Biochemist: The target is an RNA-binding S4 domain-containing protein from Alphaproteobacteria: MRIDRYLHCIRLIKSRTQAQALIEEGRTRIDGKRVEKVSEPVRVGSTIALPLRGEVRVLRVLALPTRRGPAPEARACYEELPESRPVDGTERPQ

The starting antibody Fv, numbered sequentially along each chain, is: VH: EVQLVQSGAEVKKPGSSVKVSCKASGGTFNWYGISWVRQAPGQGLEWMGGINLRYGTTNYAQKFQGRVTITADESTSTAYMELSSLRSEDTAVYYCARTPMSMGFTPSKVDSWGQGTLVTVSS VL: NFMLTQPHSVSESPGKTVTISCTRSSGSTGVFNAYWYQQRPGSAPTTVIYRMNDRASGVPDRFSGSIDSSSNSASLTISGLKTEDEADYYCQSIDYSKDTWVFGGGTKLTVL

Co-folded model of the target and the binder:
Amino acid sequence: MRIDRYLHCIRLIKSRTQAQALIEEGRTRIDGKRVEKVSEPVRVGSTIALPLRGEVRVLRVLALPTRRGPAPEARACYEELPESRPVDGTERPQ
Amino acid sequence: EVQLVQSGAEVKKPGSSVKVSCKASGGTFNWYGISWVRQAPGQGLEWMGGINLRYGTTNYAQKFQGRVTITADESTSTAYMELSSLRSEDTAVYYCARTPMSMGFTPSKVDSWGQGTLVTVSS
Amino acid sequence: NFMLTQPHSVSESPGKTVTISCTRSSGSTGVFNAYWYQQRPGSAPTTVIYRMNDRASGVPDRFSGSIDSSSNSASLTISGLKTEDEADYYCQSIDYSKDTWVFGGGTKLTVL
Repeated sequence: MRIDRYLHCIRLIKSRTQAQALIEEGRTRIDGKRVEKVSEPVRVGSTIALPLRGEVRVLRVLALPTRRGPAPEARACYEELPESRPVDGTERPQ
Repeated sequence: EVQLVQSGAEVKKPGSSVKVSCKASGGTFNWYGISWVRQAPGQGLEWMGGINLRYGTTNYAQKFQGRVTITADESTSTAYMELSSLRSEDTAVYYCARTPMSMGFTPSKVDSWGQGTLVTVSS
Repeated sequence: NFMLTQPHSVSESPGKTVTISCTRSSGSTGVFNAYWYQQRPGSAPTTVIYRMNDRASGVPDRFSGSIDSSSNSASLTISGLKTEDEADYYCQSIDYSKDTWVFGGGTKLTVL
């Protein structure tokens, strides 16, 4: 599934045009690799790092939606991981 | 290693309240959620409610709405569950459970469980 | 707003394989995410499986899970059974419309 469609269908981004613009900023990652194309494939089990409104949101893909449905349907398709990433490893749970 | 340490067992009379504490050690307290799950003698696990520690938002099972209050104190890394208007059927072991979360959602998985607190309600 | 149904008990011999089922109420729709917990007698629960086949840290690879959302079913499979596996096992899911947790009734595993 294309990443631009995925982000729209899970209701994180309100339009595909906005999703494409965000991806084109070049700060989005799938499995630690920079996303260069708005058509980059997303798979179940992928991790997406998405810079949004001054934060980095990190998602685990649980399912690929077939449509942009209601919010509960969208939330079942991903889980959010802790916002912070270990930059130095301090204060993380062991 | 994260540990959740709960307050000790309590014996209560019907109509009173109980407040159980759950102290988290290790890690950044406000990056998690805390849920409360109880188990009556010989019965299964029952979710009561939870708190998102980052945003302070709470959500309760409908069965407990109006009787349960879940709070947290970041300065002591402690979550609390208070259950009011106790009845004999509230006799159970009460567990706290920690979940990783980053944004306003009810937790999806448990990465640590407290040891449990027995609350006995007897007349 | 849904229920999770588990068998009340299962039993099997050491070294064998057992499967514990977890069925979401008929009429439920959407992605089925299920989680598995082990509870030994007198102890707090511990997490064994996140969703499909993601094992919690320290859980041996003889524990595995599966989910079929279209059939409203999830399973925990334990191969190479050991006497230490004797415990109660709970499945859990999330009602995303209410942001509430739902537990199955639990399954007592006896290793004979």

Structural biologist: None of these binders has been made or assayed, so the structures and binding effects are all predictions.

Biochemist: With H: and L: marking the binder's heavy and light chains, what does L:V31L do?

Structural biologist: L:Val31, in CDR-L1, rests against the target's Ala63 and Ala76. With leucine, predicted affinity falls sharply. No reliable complex emerges, but the alanines probably form a close-fitting surface that suits the shorter valine.

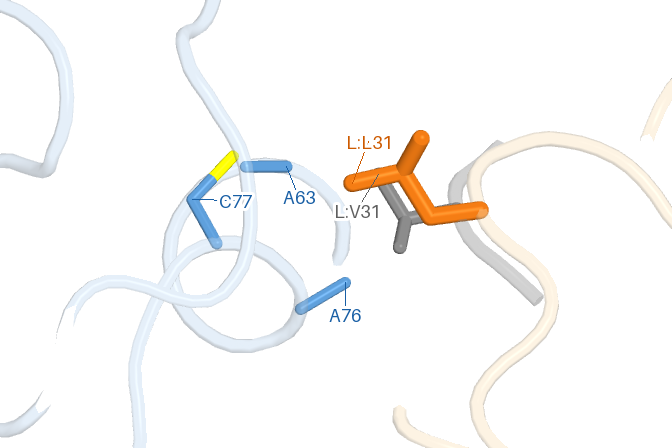
L:V31L is shown with the old side chain in gray, the new one in orange, and target Ala63, Ala76 and Cys77 in blue. Each close-up shows one of several predicted models, with close polar atoms joined by dashes; the text follows the consensus of the predictions, so the two can differ.

Biochemist: What about H:G27N, H:R54W and L:Y96F together?

Structural biologist: H:Gly27 in CDR-H1 has no stable target contact, H:Arg54 in CDR-H2 forms a salt bridge with target Glu55, and L:Tyr96 in CDR-L3 lies against target Pro72, Arg75 and Ala76. This variant is expected to be a much weaker binder. Its placement is uncertain, and although losing the salt bridge may matter, the three effects cannot be separated here.

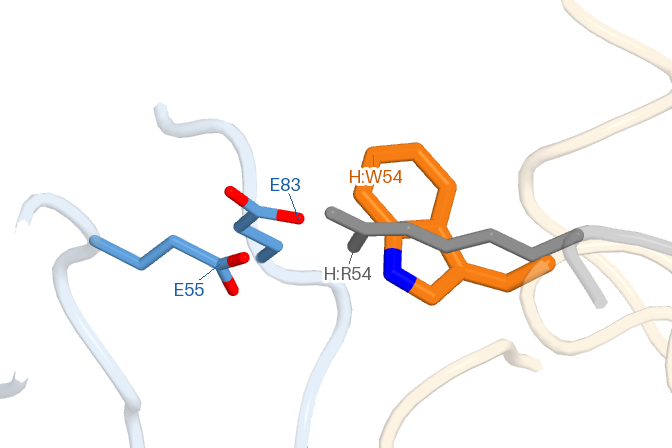
H:R54W is overlaid on the baseline pose, with target Glu55 and Glu83.

Biochemist: And an aromatic ring in CDR-L1, L:V31Y?

Structural biologist: This again replaces the valine touching target Ala63 and Ala76. Computed binding goes down, though less than with leucine, and the binding mode is unresolved. Both larger residues may crowd the site, but size alone does not explain their order.

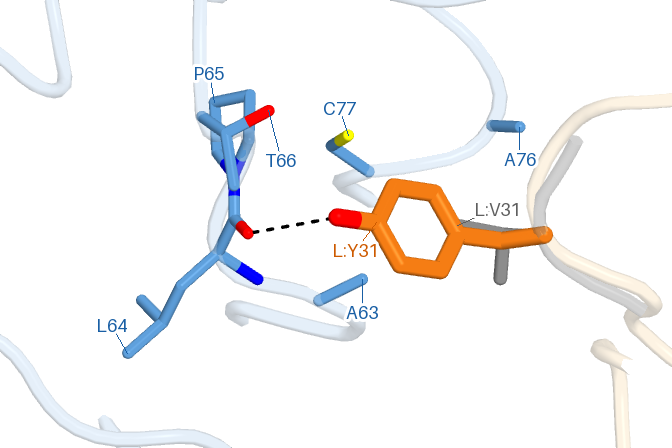
L:V31Y appears with target residues including Ala63, Pro65 and Ala76.

Biochemist: How does H:P100E fare?

Structural biologist: H:Pro100, in CDR-H3, leans on target Pro82. Glutamate is predicted to be very damaging, leaving no dependable pose. An acid may be poorly suited so near the target's Glu79 and Glu80.

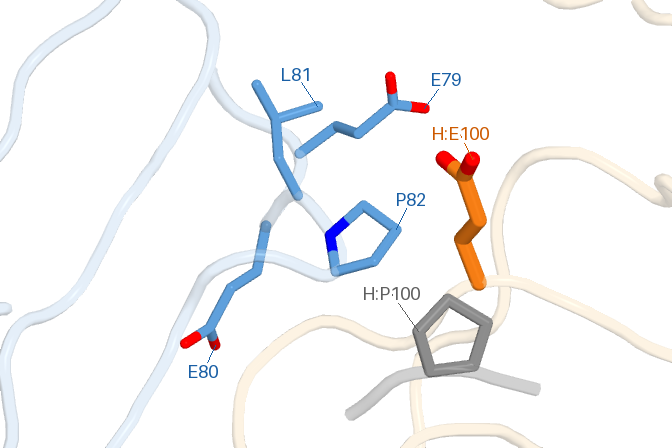
H:P100E is drawn with target Glu79, Glu80, Leu81 and Pro82.

Biochemist: What happens with H:K109R?

Structural biologist: H:Lys109, also in CDR-H3, makes a salt bridge to target Glu79. Predicted affinity rises, and this variant becomes the baseline. Arginine keeps the bridge and adds packing against target Glu79 and Leu81, probably because its broad guanidinium group offers more surface with the same charge. Nearby, H:Pro100 gains contact with target Glu80, and L:Tyr35 hydrogen-bonds to target Glu79.

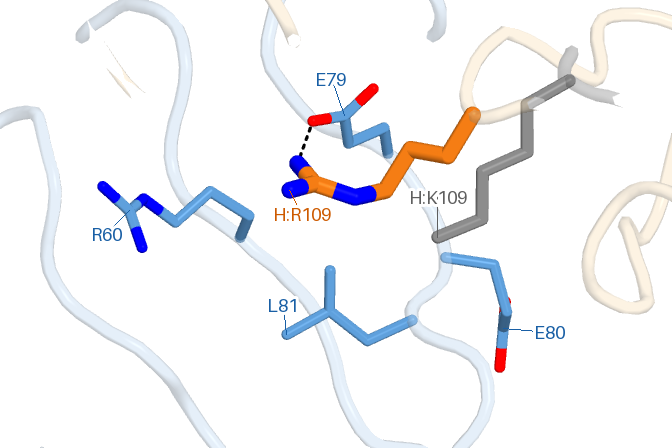
H:K109R is shown with target Arg60, Glu79, Glu80 and Leu81.

Biochemist: What about lengthening an acid, with L:D54E?

Structural biologist: L:Asp54, in CDR-L2, pairs with target Arg60 while lying near the like charge of target Glu79. Predicted binding is reduced. Glutamate retains the salt bridge and is no longer close to Glu79, so the contacts do not explain the loss.

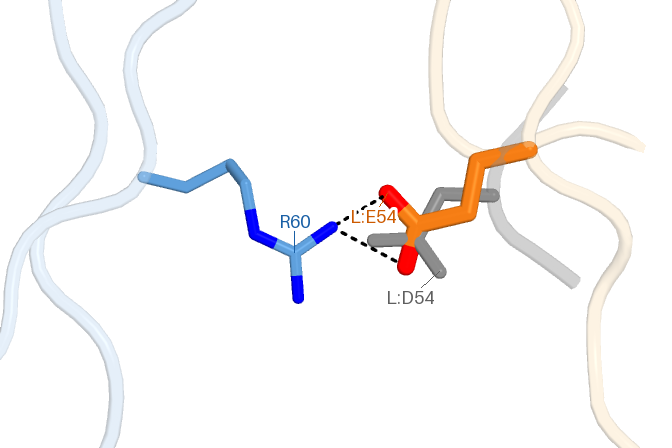
L:D54E appears beside target Arg60.

Biochemist: And L:Y35T?

Structural biologist: L:Tyr35 is the CDR-L1 residue now hydrogen-bonded to target Glu79. Computed binding goes down steeply. There is no trustworthy structure to inspect, but threonine is probably too short to put its hydroxyl where tyrosine does.

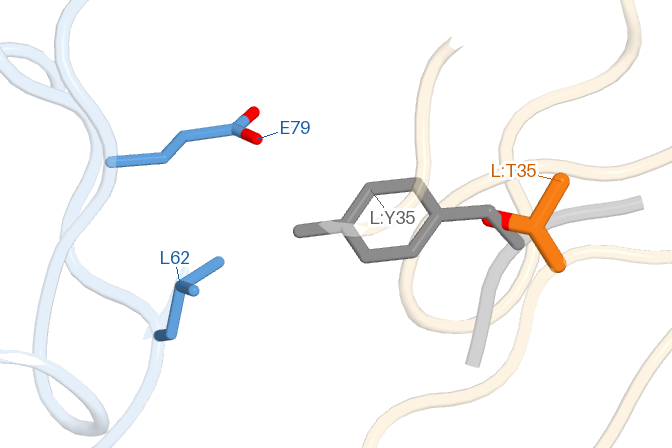
L:Y35T is drawn with target Leu62 and Glu79.

Biochemist: What does H:P100V do?

Structural biologist: In the baseline, H:Pro100 lies along target Glu80, Leu81 and Pro82. Valine is predicted to be tolerated, with no clear gain, so proline stays. Valine touches the same three residues, and H:Met103 picks up target Tyr78. A compact nonpolar side chain seems sufficient here, even without proline's ring.

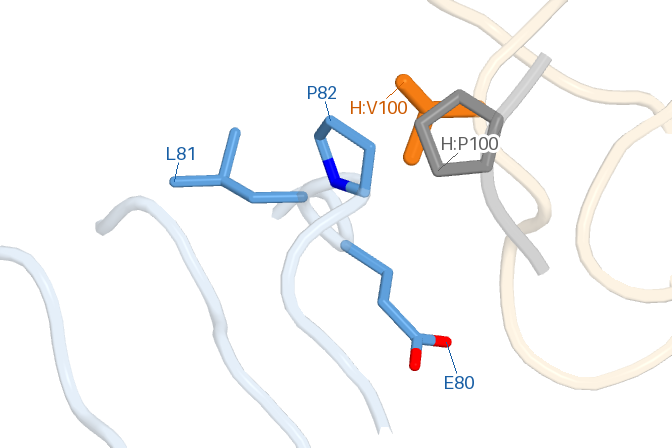
H:P100V is shown with target Glu80, Leu81 and Pro82.

Biochemist: Suppose H:M103G, H:R109Y and L:I94V are combined?

Structural biologist: H:Met103 in CDR-H3 touches target Arg57, H:Arg109 engages target Glu79 and Leu81, and L:Ile94 in CDR-L3 has no persistent target contact. Predicted affinity falls a long way, and the Fv cannot be placed reliably. Tyrosine cannot form the salt bridge and glycine may loosen the loop, but no single substitution can be blamed.

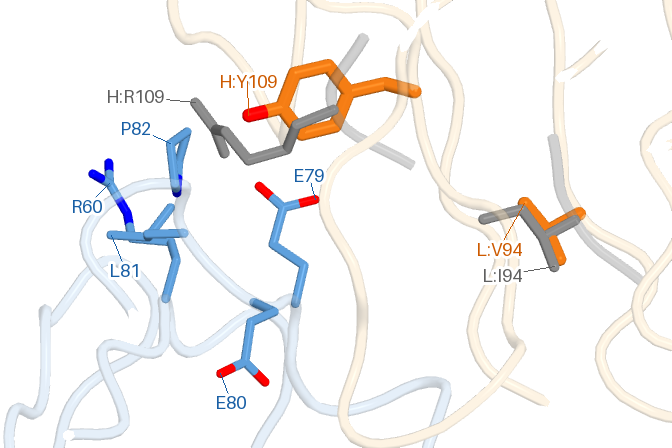
H:R109Y and L:I94V appear with target residues including Arg60, Glu79 and Leu81.

Biochemist: How about H:N30Q?

Structural biologist: H:Asn30, in CDR-H1, makes no consistent contact with the target. Predicted binding is essentially unchanged, and the baseline keeps asparagine. Glutamine finds no partner either, which probably explains the indifference, although H:Arg109 now sits near the like charge of target Arg60.

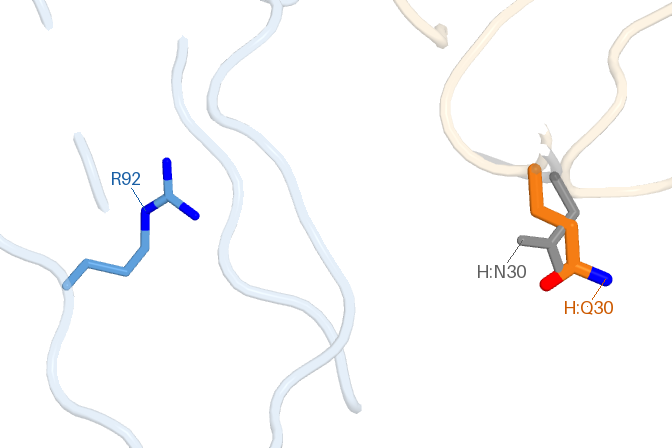
H:N30Q is drawn with target Arg92.

Biochemist: What comes of H:Y55R, H:R109K and H:D111A?

Structural biologist: H:Tyr55 in CDR-H2 only grazes target Glu55, H:Arg109 bridges to target Glu79, and H:Asp111 in CDR-H3 just brushes target Pro82. The combination is expected to be a weaker binder. The Fv shifts, and none of the new residues holds a target contact. L:Met52 reaches target Val44, while H:Pro100 loses target Glu80. Giving up arginine plausibly contributes, given the earlier comparison with lysine, but the other substitutions may too.

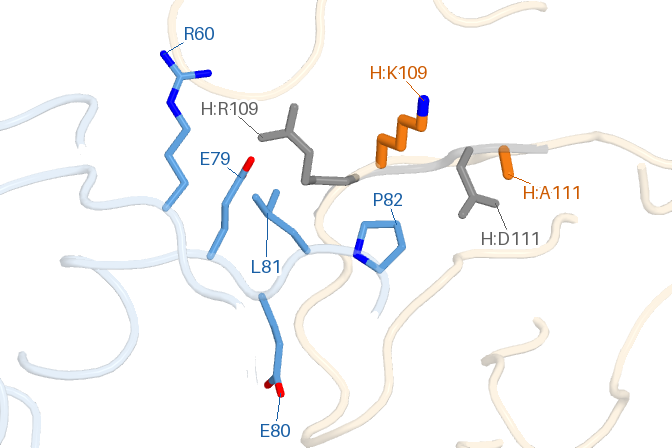
H:R109K and H:D111A are shown with target residues including Glu79, Leu81 and Pro82.

Biochemist: And L:D99W?

Structural biologist: L:Asp99, in CDR-L3, forms a salt bridge with Arg75 on a target helix. Predicted binding is greatly reduced, with no well-defined complex. Tryptophan removes the complementary charge and adds bulk, and either could be responsible.

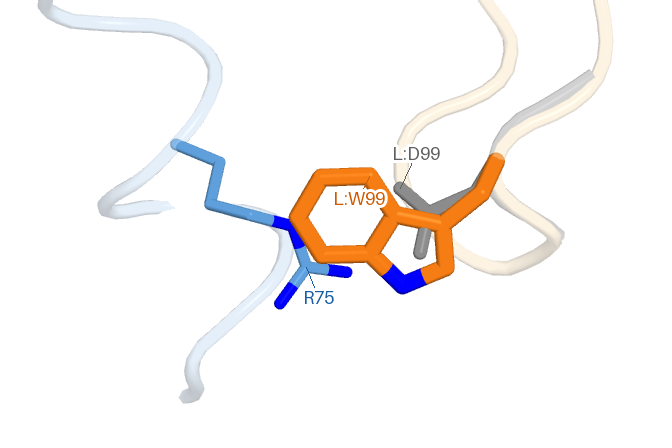
L:D99W is overlaid on the baseline pose, with target Arg75.

Biochemist: What does L:Y96F do alone?

Structural biologist: L:Tyr96 covers target Pro72, Arg75 and Ala76, with a backbone hydrogen bond to Arg75. Phenylalanine is predicted to be severely damaging, and the pose becomes uncertain. The hydroxyl therefore seems important, though these contacts do not show why. This substitution could also suffice to explain the earlier triple variant containing it.

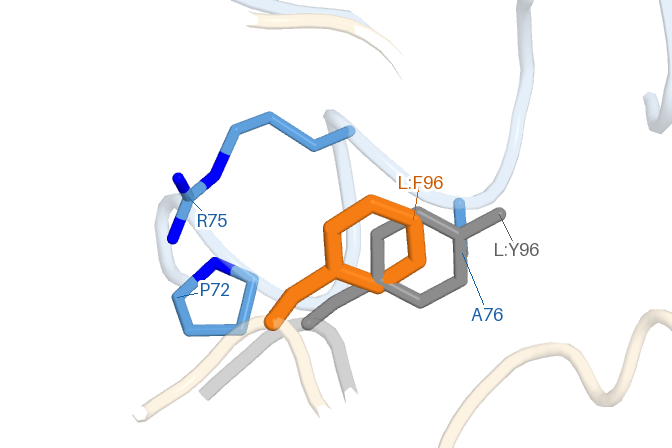
L:Y96F appears with target Pro72, Arg75 and Ala76.

Biochemist: How does L:R51V compare with the baseline?

Structural biologist: L:Arg51, in CDR-L2, sits against target Leu62. Computed binding goes up, and valine joins the baseline. It keeps that contact, while L:Met52 meets target Val44 and H:Tyr55 hydrogen-bonds to target Glu55, although H:Arg109 comes near target Arg60. A small hydrophobic residue probably suits this nonpolar patch better than a long, charged one.

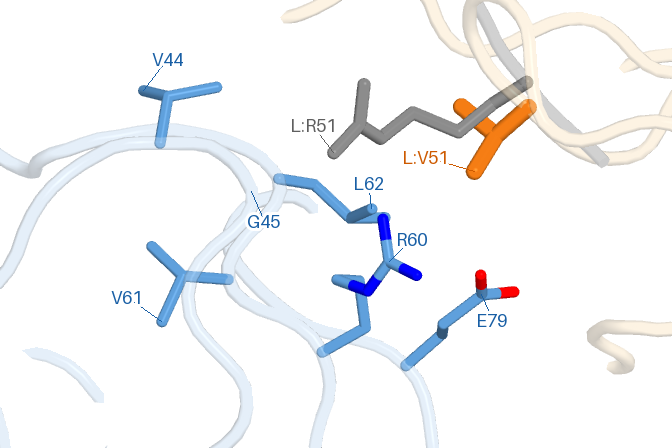
L:R51V is drawn with target residues including Val44, Arg60 and Leu62.

Biochemist: What about H:M103S, L:A34V and L:D54E together?

Structural biologist: H:Met103 touches target Arg57, L:Ala34 in CDR-L1 has no regular target contact, and L:Asp54 pairs with target Arg60 near Glu79. Predicted binding is improved, so all three are carried forward. Neither H:Ser103 nor L:Val34 holds a target contact, and L:Glu54 keeps the bridge while avoiding Glu79. Since L:D54E alone is unfavorable on an earlier baseline, the gain may come from its companions or the changed context; the contacts leave this open.

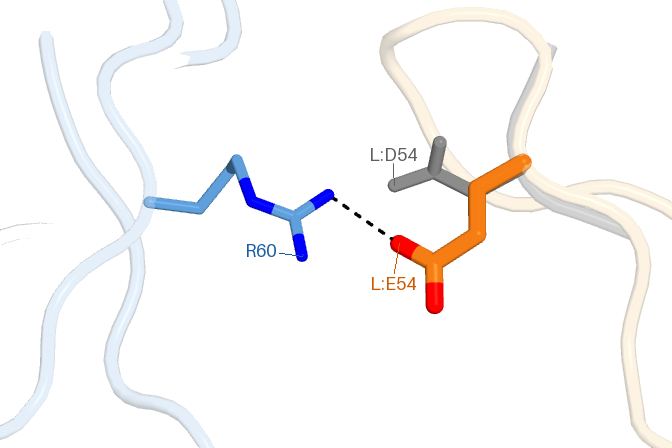
L:D54E, one of this variant's three substitutions, is shown with target Arg60.

Biochemist: And H:P100R?

Structural biologist: H:Pro100 still rests on target Glu80, Leu81 and Pro82. Predicted affinity falls, so proline remains. Arginine touches the same residues, so no lost contact explains it. Taken with glutamate and valine, it suggests that the site prefers a compact nonpolar residue to a longer one of either charge.

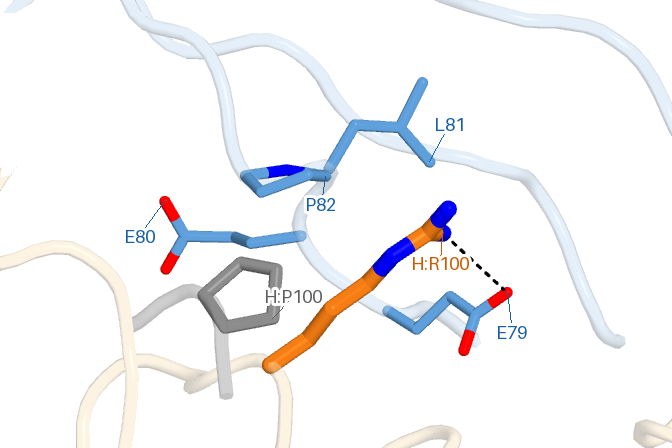
H:P100R appears with target Glu79, Glu80, Leu81 and Pro82.

Biochemist: Which design ranks best overall?

Structural biologist: The one carrying H:M103S, H:K109R, L:A34V, L:R51V and L:D54E, which is expected to be a much stronger binder than the start and has a confidently modelled interface: VH: EVQLVQSGAEVKKPGSSVKVSCKASGGTFNWYGISWVRQAPGQGLEWMGGINLRYGTTNYAQKFQGRVTITADESTSTAYMELSSLRSEDTAVYYCARTPMSSGFTPSRVDSWGQGTLVTVSS VL: NFMLTQPHSVSESPGKTVTISCTRSSGSTGVFNVYWYQQRPGSAPTTVIYVMNERASGVPDRFSGSIDSSSNSASLTISGLKTEDEADYYCQSIDYSKDTWVFGGGTKLTVL

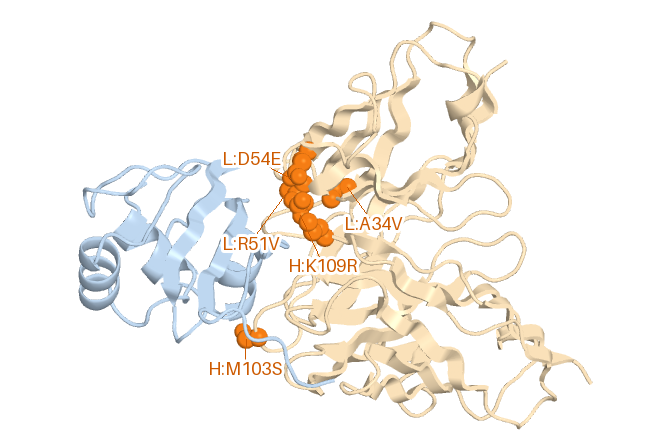
The final complex has the target in pale blue, the binder in pale orange, and side chains that differ from the start as orange spheres.

Biochemist: So what does this target want from a binder?

Structural biologist: The predictions favor two partners for target Glu79: H:Arg109, for a salt bridge with added packing, and L:Tyr35, for a hydrogen bond. At the target helix, they favor L:Tyr96 with its hydroxyl intact and the acid L:Asp99 opposite Arg75. The modelled interface also pairs H:Arg54 with target Glu55 and L:Glu54 with target Arg60, though glutamate there is not favored in isolation.

Compact nonpolar side chains are preferred for packing: L:Val31 on target Ala63 and Ala76, L:Val51 on target Leu62, and proline or valine at H:100 along target Glu80 to Pro82. The predictions argue against enlarging L:Val31, putting a charge at H:100, shortening L:Tyr35, or trading a salt-bridging residue for a bulky aromatic one.